Q: What chemical problem does this site on 2-isopropylmalate synthase from Gracilibacillus halophilus pose?

A: It mixes exposed strand edges, whose backbones need hydrogen-bond partners, with aromatic and aliphatic side chains bordered by charges. A binder has to cover the greasy parts without leaving polar groups buried and unpaired. All structures and binding effects discussed here are computed, not measured.

Q: The target sequence is: MHLKPLSIYTTRLQTYKMNEEMGYATKKVSDRTNREFSSEKIYQVFKEQYIDYSPHFQLVDYRFEKGEKQEVTLILKQADQYIELQGKSTGSLDAVSNALKTSFQLDYELEVYEQHSLGKDSLAEACAQIGISHNRQMYWGAGIDEDIMKASVQALVVAVNRLEASK

The starting minibinder, 78 residues long, is: GEIYEERILKFTFTAKDEDDLERKKYLIELFVKGLMYDILNELGVYGDPDYDPYYILEEYELEEGTYRLIFRLIIERR

Backbone model:
């Protein structure tokens, strides 16, 4: 690259207060690698692994009803059968998470929920990123849809599928 | 801190306008975040306070309508 960059920035993924007992740990130097990818092909892989990845539980539909709490009915496809799950929480996405946790006896914590508009007009797609943790490992998924709630539910379903695949 | 792990990823792509560029940049960055979590899982250091994972992103326009993102993925030991 012989041109000046248009922009440069640093993004931290996680930051923990240093453990003072471990603050004197010896340094390790790992091997450095340099790889180049065609972004068009990598984007297709990204969609397959993090957006459309649903080998265990496939999102079919959902609906919310509001009582004292948000209540969701979640419709999934599992092993060629349609199943209905229900969940409740003060938040909509948490209600979906509760439906999944209870119905499949899952033990995870919802750690990351980010959303972003992919365009400027009112019909622009939105993207959601959901990360869940289990046993100090992070599993995440993404969803893309004009409806941010649908994108978010899809992202959560993908994250759960990735957790299930790790077992 | 000292570098415990470092990887460099480069993505070259076209974009027809600023909105297309911003869309593709965001999706590529989201993918790279996911890869970095996968690396942290593989190395067993996700959530470990002795490690500081981050990346540096440089964006280039190679010619009109053609862009390159260079990610330097870094895990430093505190």
């Amino acid at each position: 690259m012989h041109l000046k960059p248009l922009s440069i920035y640093t993004t931290r993924l996680q930051t923990y207060k240093m453990n003072e007992e471990m603050g004197y740990a010896t340094k390790k130097v790992s091997d450095r690698t340099n790889r180049e990818f065609s972004s068009e092909k990598i984007y297709q892989v990204f969609k397959e692994q993090y957006i459309d990845y649903s080998p265990h539980f496939q999102l079919v539909d959902y609906r919310f009803e509001k009582g004292e709490k948000q209540e969701v009915t979640l419709i999934l496809k599992q092993a060629d059968q349609y199943i209905e799950l229900q969940g409740k929480s003060t938040g909509s996405l948490d209600a979906v998470s509760n439906a999944l946790k209870t119905s499949f006896q899952l033990d995870y914590e919802l750690e990351v929920y980010e959303q972003h508009s992919l365009g400027k007009d009112s019909l622009a797609e939105a993207c959601a990123q959901i990360g869940i943790s289990h046993n100090r490992q992070m599993y995440w998924g993404a969803g893309i849809d004009e409806d941010i709630m649908k994108a978010s539910v899809q992202a959560l379903v993908v994250a759960v599928n990735r957790l299930e695949a790790s077992k | 801190g000292e570098i415990y792990e470092e990887r460099i990823l480069k993505f070259t792509f076209t974009a027809k306008d600023e909105d297309d560029l911003e869309r593709k940049k965001y999706l590529i960055e989201l993918f790279v975040k996911g890869l970095m979590y996968d690396i942290l899982n593989e190395l067993g250091v996700y959530g470990d306070p002795d490690y500081d994972p981050y990346y540096i992103l440089e964006e280039y326009e190679l010619e009109e309508g053609t862009y390159r993102l260079i990610f330097r993925l870094i895990i430093e030991r505190r």

How do they meet?

A: In the model, the binder's first strand pairs with the target's Thr33 to Phe37, and its second with the target's Leu6 to Leu13. Its helix lies across the target's Phe46, Tyr50, Leu118 and Trp140. Each mutant is compared with the incumbent, the best design so far.

Q: What does the swap R77E do?

A: Predicted binding is essentially unchanged. Position 77, in the binder's third strand, makes no lasting target contact with either charge. The binder's Tyr4 loses a backbone hydrogen bond to the target's Ser30, at no apparent cost. The starting design stays.

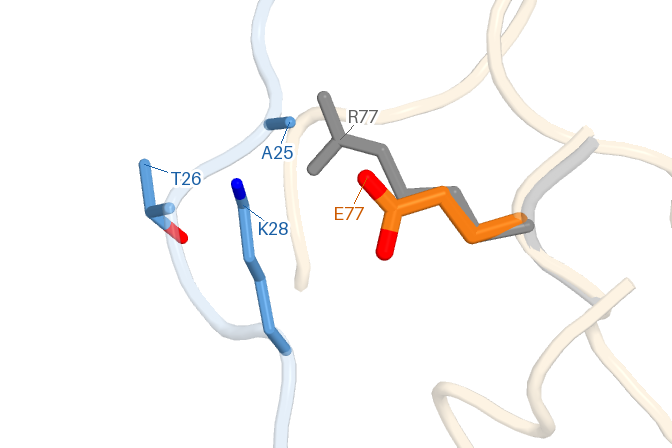
R77E near the target's Ala25, Thr26 and Lys28, with the old side chain gray, the new one orange and target residues blue. These views use one predicted model apiece and draw its polar contacts as dashes; the text counts only contacts that most of the models share.

Q: What about I56M, L57F and E59F, in the second strand?

A: The mutant is computed to be neutral and is not kept. Met56 rests against the target's Thr10, which isoleucine only grazed. Phe57 and Phe59 preserve the backbone pairing and the packing against the target's Tyr9 and Leu6, though Glu59's hydrogen bond to the target's Ser7 goes. Strand pairing uses main-chain atoms, which may explain the tolerance.

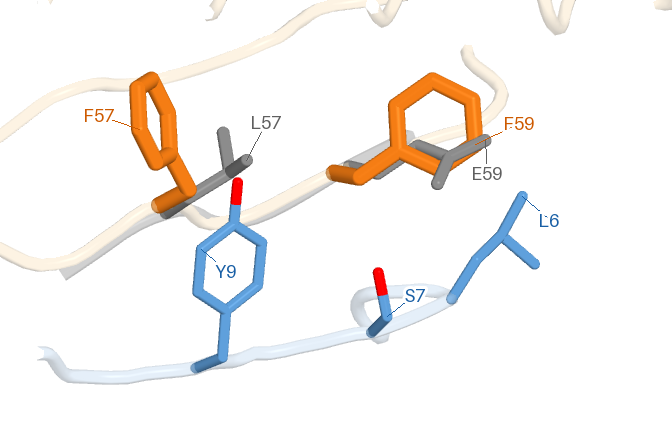
E59F and L57F with the target's Leu6, Ser7 and Tyr9.

Q: And I56E?

A: It is predicted to bind far better and becomes the incumbent. Glu56 lies against the target's Thr10, and the binder's Leu27 reaches the target's Phe46, while some first-strand contacts lapse. Both gains also appeared in the mutant containing Met56, so they do not explain the result. Glutamate may simply suit a partly exposed position better than a greasy side chain does.

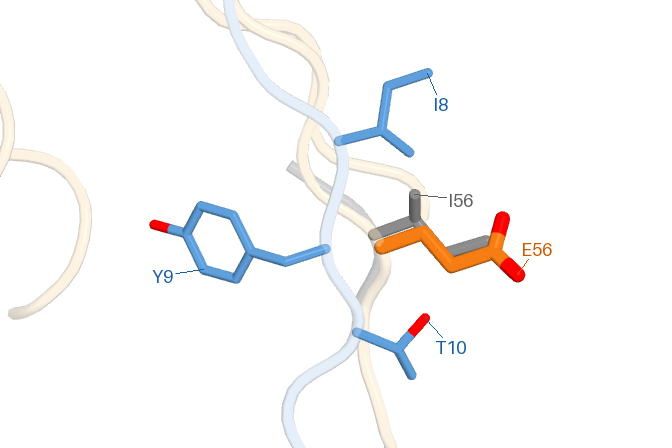
I56E with the target's Ile8, Tyr9 and Thr10.

Q: How does L35K, in the helix, fare?

A: This swap is computed to be unfavorable and is dropped. Leu35 only brushed the target's Tyr50, whereas Lys35 makes a backbone hydrogen bond to it, and the binder shifts position. The contacts offer no clear reason for the decline.

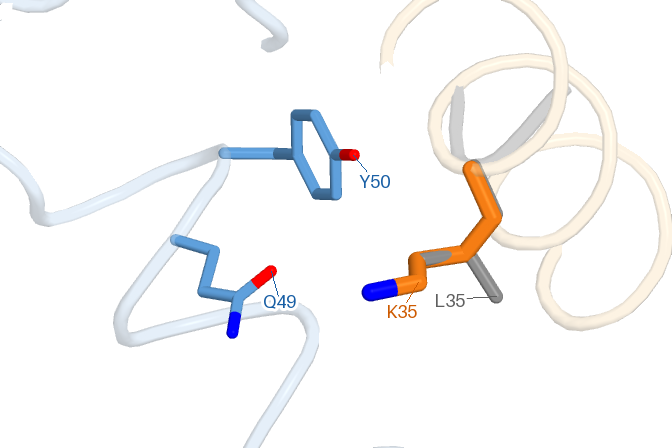
L35K with the target's Gln49 and Tyr50.

Q: Suppose F11L, V45F and D48S come together?

A: The mutant is predicted to bind far worse, so the incumbent holds. In the first strand, Phe11 lay against the target's Phe37 and Ile42, but leucine reaches only Ile42. In the binder's loop, Phe45 gains contact with the target's Met22, and position 48 stays peripheral. Losing the aromatic pairing is a plausible cause, though no swap is isolated.

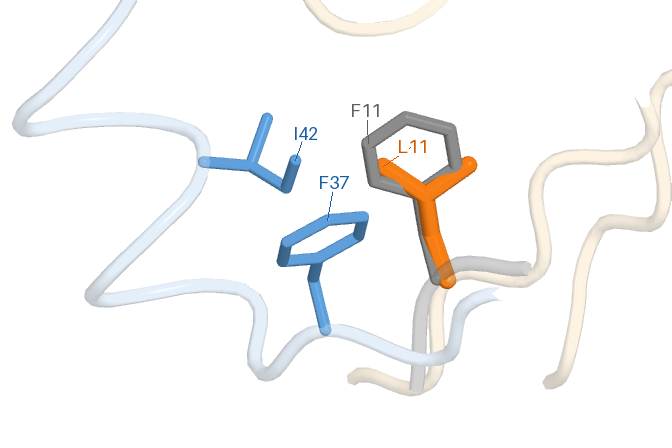
F11L with the target's Phe37 and Ile42.

Q: What of F11H, K33A and D38N?

A: They are computed to be strongly unfavorable and are discarded. No reliable binding arrangement emerges, so only the old contacts can be read. Histidine puts a polar ring where Phe11 met hydrophobic partners. Asparagine removes the charge with which Asp38 paired with the target's Arg162, while Lys33 had only glancing contacts. The blame cannot be divided.

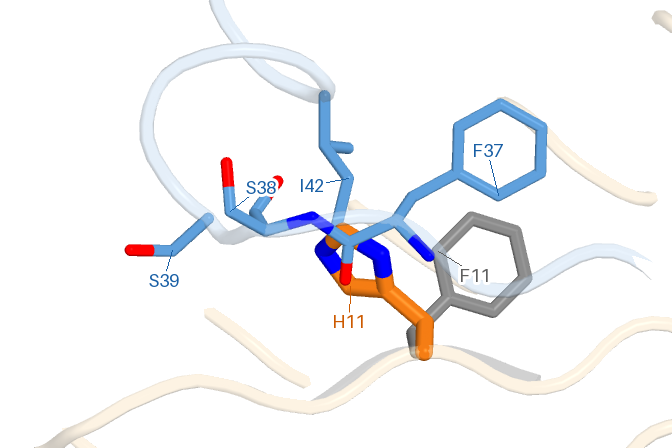
F11H, laid onto the earlier design's pose, with the target's Phe37, Ser39 and Ile42.

Q: What happens with F31Y?

A: The binder is predicted to bind far worse, and Phe31 stays. From the helix, it nestles among the target's Ile42, Val45, Phe46 and Tyr50. Tyrosine loses Ile42, and the binder's Leu27 leaves the target's Phe46. The added hydroxyl finds no hydrogen-bond partner on the target, and probably fits poorly in this greasy patch.

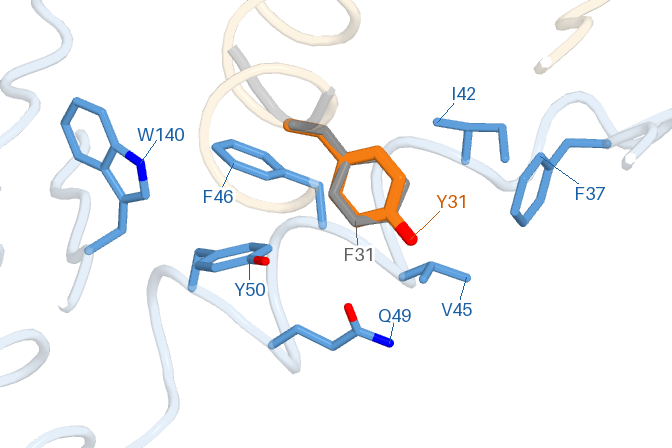
F31Y with the target's Ile42, Val45, Phe46 and Tyr50.

Q: How about E6S, R7W and Y55L?

A: This combination is computed to be unfavorable and is set aside. Ser6 gives up glutamate's salt bridge to the target's Arg32, and Trp7, like the arginine, hardly reaches the target. Leu55 keeps the backbone pairing with the target's Thr11 but loses tyrosine's packing there. The pose also moves, and either loss could contribute.

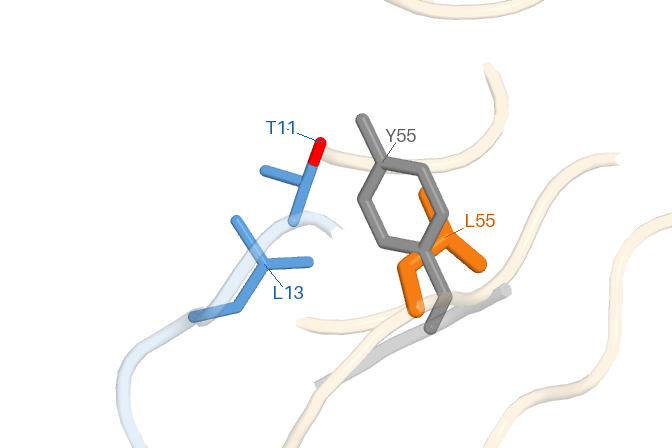
Y55L, with the old binder laid onto the new pose, beside the target's Thr11 and Leu13.

Q: And I3T, Y46E and Y60E?

A: That mutant is predicted to bind far worse, has no dependable pose and is dropped. Ile3 had no regular partner. The binder's loop residue Tyr46, however, covered the target's Tyr16, Arg136, Gln137 and Met138, and its Tyr60 lay along the target's Leu3 to Pro5. Trading broad rings for carboxylates probably sacrifices that packing.

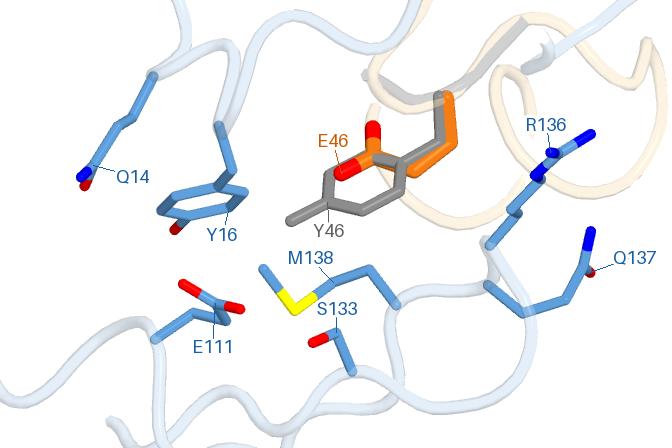
Y46E, laid onto the earlier design's pose, with the target's Tyr16, Arg136, Gln137 and Met138.

Q: What do L30N, Y46K and L57Y give?

A: They are computed to be strongly unfavorable, with no trustworthy pose, and the incumbent remains. Asparagine makes position 30 polar where leucine met the target's Phe46, Gln129 and Trp140. Tyr57 changes the side chain facing the target's Tyr9. Both charges at position 46 have now accompanied large losses, which hints that the ring matters, but other swaps came along each time.

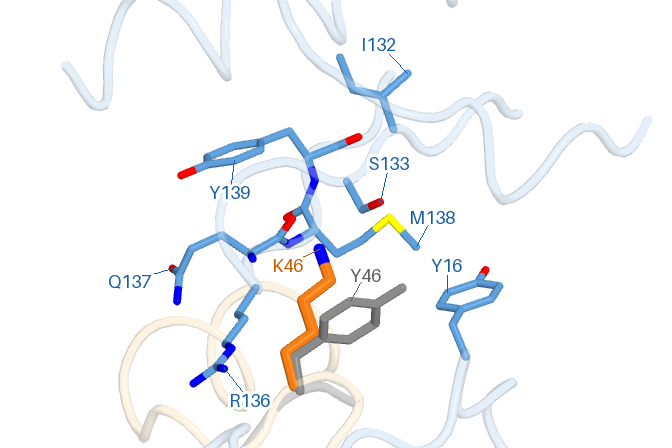
Y46K, laid onto the earlier design's pose, with the target's Tyr16, Arg136, Gln137 and Met138.

Q: What about I8T, G34F and L35K?

A: This mutant is predicted to bind far better, and all three swaps enter the incumbent. Gly34, in the helix, had no side chain to offer. Phe34 fits among the target's Phe46, Tyr50, Gln129, Trp140, Gly141 and Ala142. Thr8 extends the strand pairing from the target's Thr33 to Arg35 and touches Asn34. The pose shifts, Lys35 hydrogen-bonds to the target's Gln49, and the binder's Lys33 engages the target's Gln129 and Trp140.

Filling an aromatic hollow is an attractive explanation, but neither G34F nor I8T is tested alone. L35K was unfavorable by itself, so it either depends on its surroundings or is carried by the others.

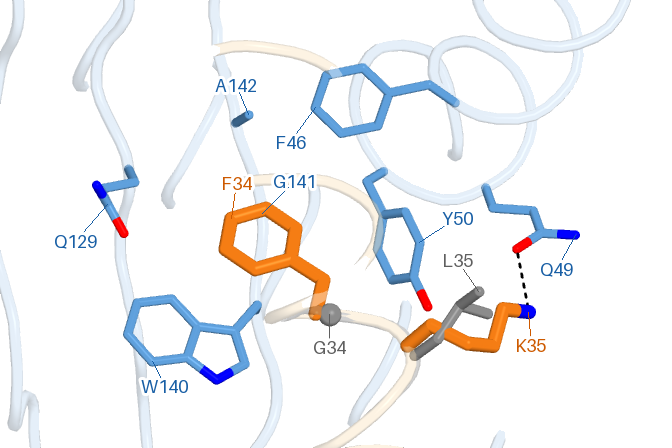
G34F and L35K with the target's Phe46, Gln49, Tyr50, Gln129 and Trp140.

Q: What does Y37R do to that helix?

A: The swap is computed to be strongly unfavorable, and Tyr37 is retained. Its ring sits against the target's Leu13, Met138 and Trp140, and it hydrogen-bonds to the backbone of the target's Gln14. Of these, arginine keeps only Trp140. It bonds to the target's Gln129 while the binder's Lys33 loses that partner, and the pose changes. A flexible cation seems a poor substitute on this hydrophobic surface.

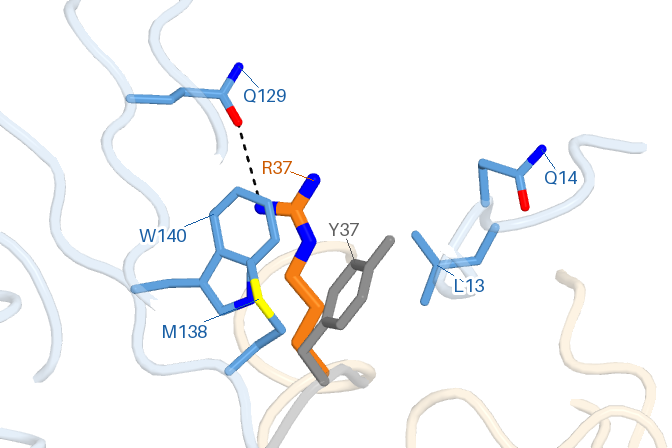
Y37R with the target's Leu13, Gln14, Gln129, Met138 and Trp140.

Q: How do K10R, M36F and R68L fare?

A: The mutant is predicted to bind about as well as the incumbent, which stays. In the first strand, Arg10 retains backbone pairing with the target's Phe37 but loses lysine's contacts with Arg35 and Glu36. Phe36 touches the target's Leu13, as methionine did. Leu68, in the third strand, forfeits a salt bridge to the target's Glu36.

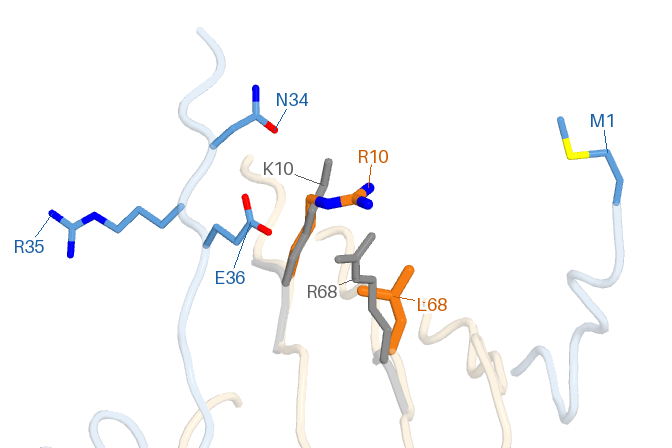
K10R and R68L with the target's Asn34, Arg35 and Glu36.

Q: And K10R and R68L with L69Q?

A: The computed effect is again neutral, and nothing is adopted. Here Arg10 keeps lysine's contacts, and position 69 stays clear of the target. The Arg68 salt bridge is gone, and in a shifted pose the binder's Asp19 no longer packs against the target's Lys120, with little apparent consequence.

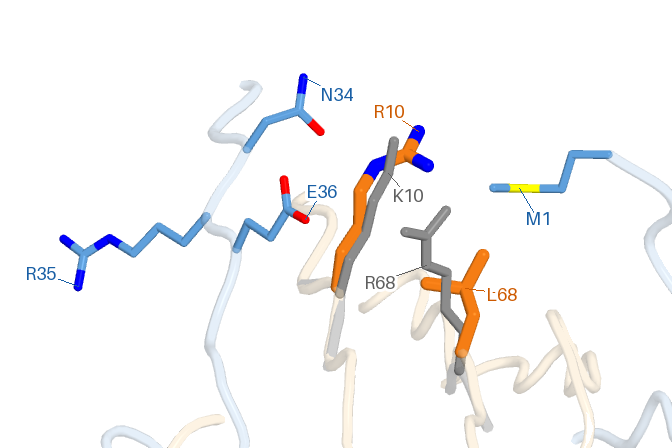
K10R and R68L with the target's Met1, Arg35 and Glu36.

Q: M36F alone?

A: It leaves predicted binding about level, so Met36 stays. Methionine touched the target's Leu13, but this time phenylalanine has no consistent partner. That contact appears to contribute little.

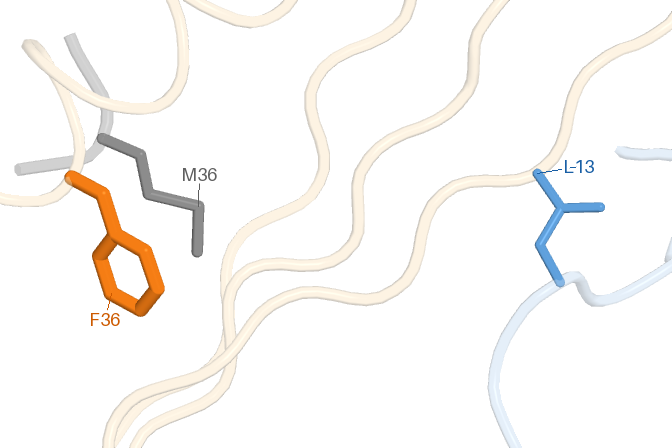
M36F with the target's Leu13.

Q: K10R alone?

A: No real change is computed, and Lys10 remains. Arginine only skims the target's Phe37, without lysine's backbone bonds or contact with the target's Glu36. Arg10's contacts vary between mutants while the outcome does not, suggesting some slack at this end of the strand.

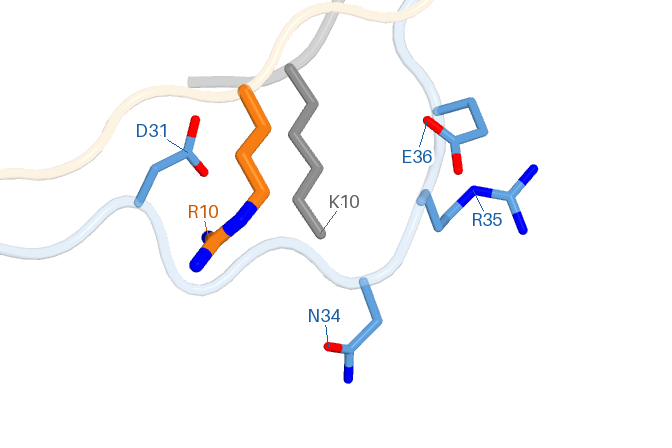
K10R with the target's Asn34, Arg35 and Glu36.

Q: What about N41Y, E59N and Y60W?

A: Together they are predicted to bind far worse and are rejected. Tyr41, on the helix, still touches the target's Gln137 but loses asparagine's hydrogen bond to the backbone of the target's Met138. Asn59 keeps the strand pairing without the side-chain bond to the target's Ser7, and Trp60 retains tyrosine's partners. The binder moves, and its Lys35 leaves the target's Gln49. The Ser7 bond was also lost in an earlier neutral mutant, so N41Y is a reasonable but unproven suspect.

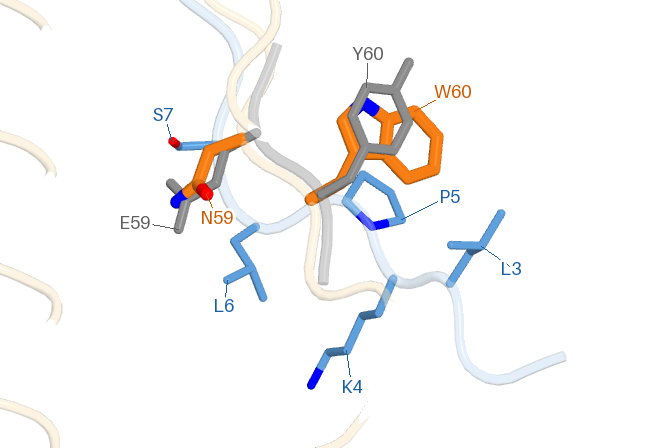
E59N and Y60W with the target's Leu3, Lys4, Pro5, Leu6 and Ser7.

Q: And R68L alone?

A: The swap is computed to be neutral and is not kept. Leucine loses the salt bridge to the target's Glu36 and gains nothing. Ion pairs exposed to water often add little, which may be the case here.

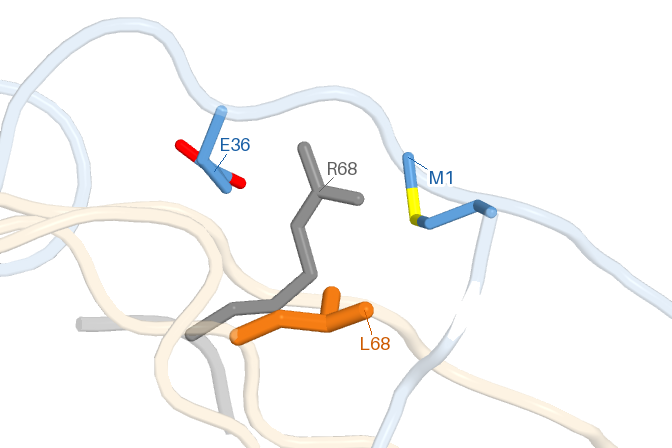
R68L with the target's Met1 and Glu36.

Q: Which design is best overall?

A: The one carrying I8T, G34F, L35K and I56E. It is predicted to bind far better than the start, with a confidently modelled interface.

Its sequence is: GEIYEERTLKFTFTAKDEDDLERKKYLIELFVKFKMYDILNELGVYGDPDYDPYYELEEYELEEGTYRLIFRLIIERR

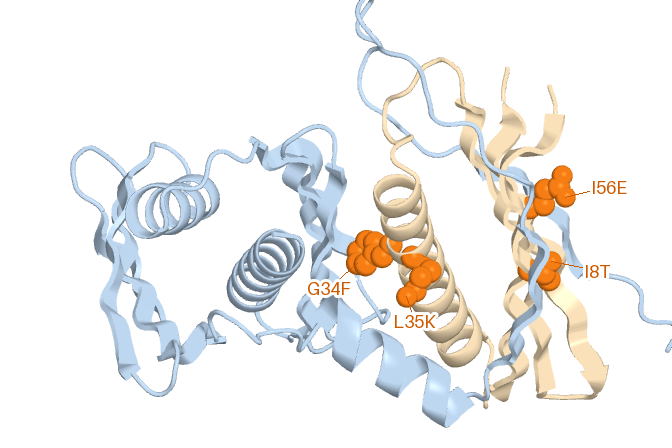
The final complex, with the target pale blue, the binder pale orange and side chains that differ from the start as orange spheres.

Q: What does this target want from a binder?

A: The predictions favor a strand paired along each of the two target edges, with a helix supplying hydrophobic and aromatic side chains. The clearest preferences are the binder's Phe31 against the target's Val45, Phe46 and Tyr50, its Tyr37 against the target's Leu13, Met138 and Trp140, and glutamate over isoleucine at binder position 56. Phe34, filling the hollow between the target's Phe46, Tyr50 and Trp140, is favored in company with Thr8 and Lys35.

On weaker evidence from combined swaps, they favor keeping the binder's rings at 11, 46, 55 and 60, hydrophobic Leu30, hydrogen-bonding Asn41, and the acids at 6 and 38 that meet target arginines. Binder positions 10, 36, 68 and 77 tolerate the swaps tried. The predictions argue against a hydroxyl at 31, arginine at 37, lysine at 35 without its companions, and more broadly against trading well-packed hydrophobic side chains for polar or charged ones.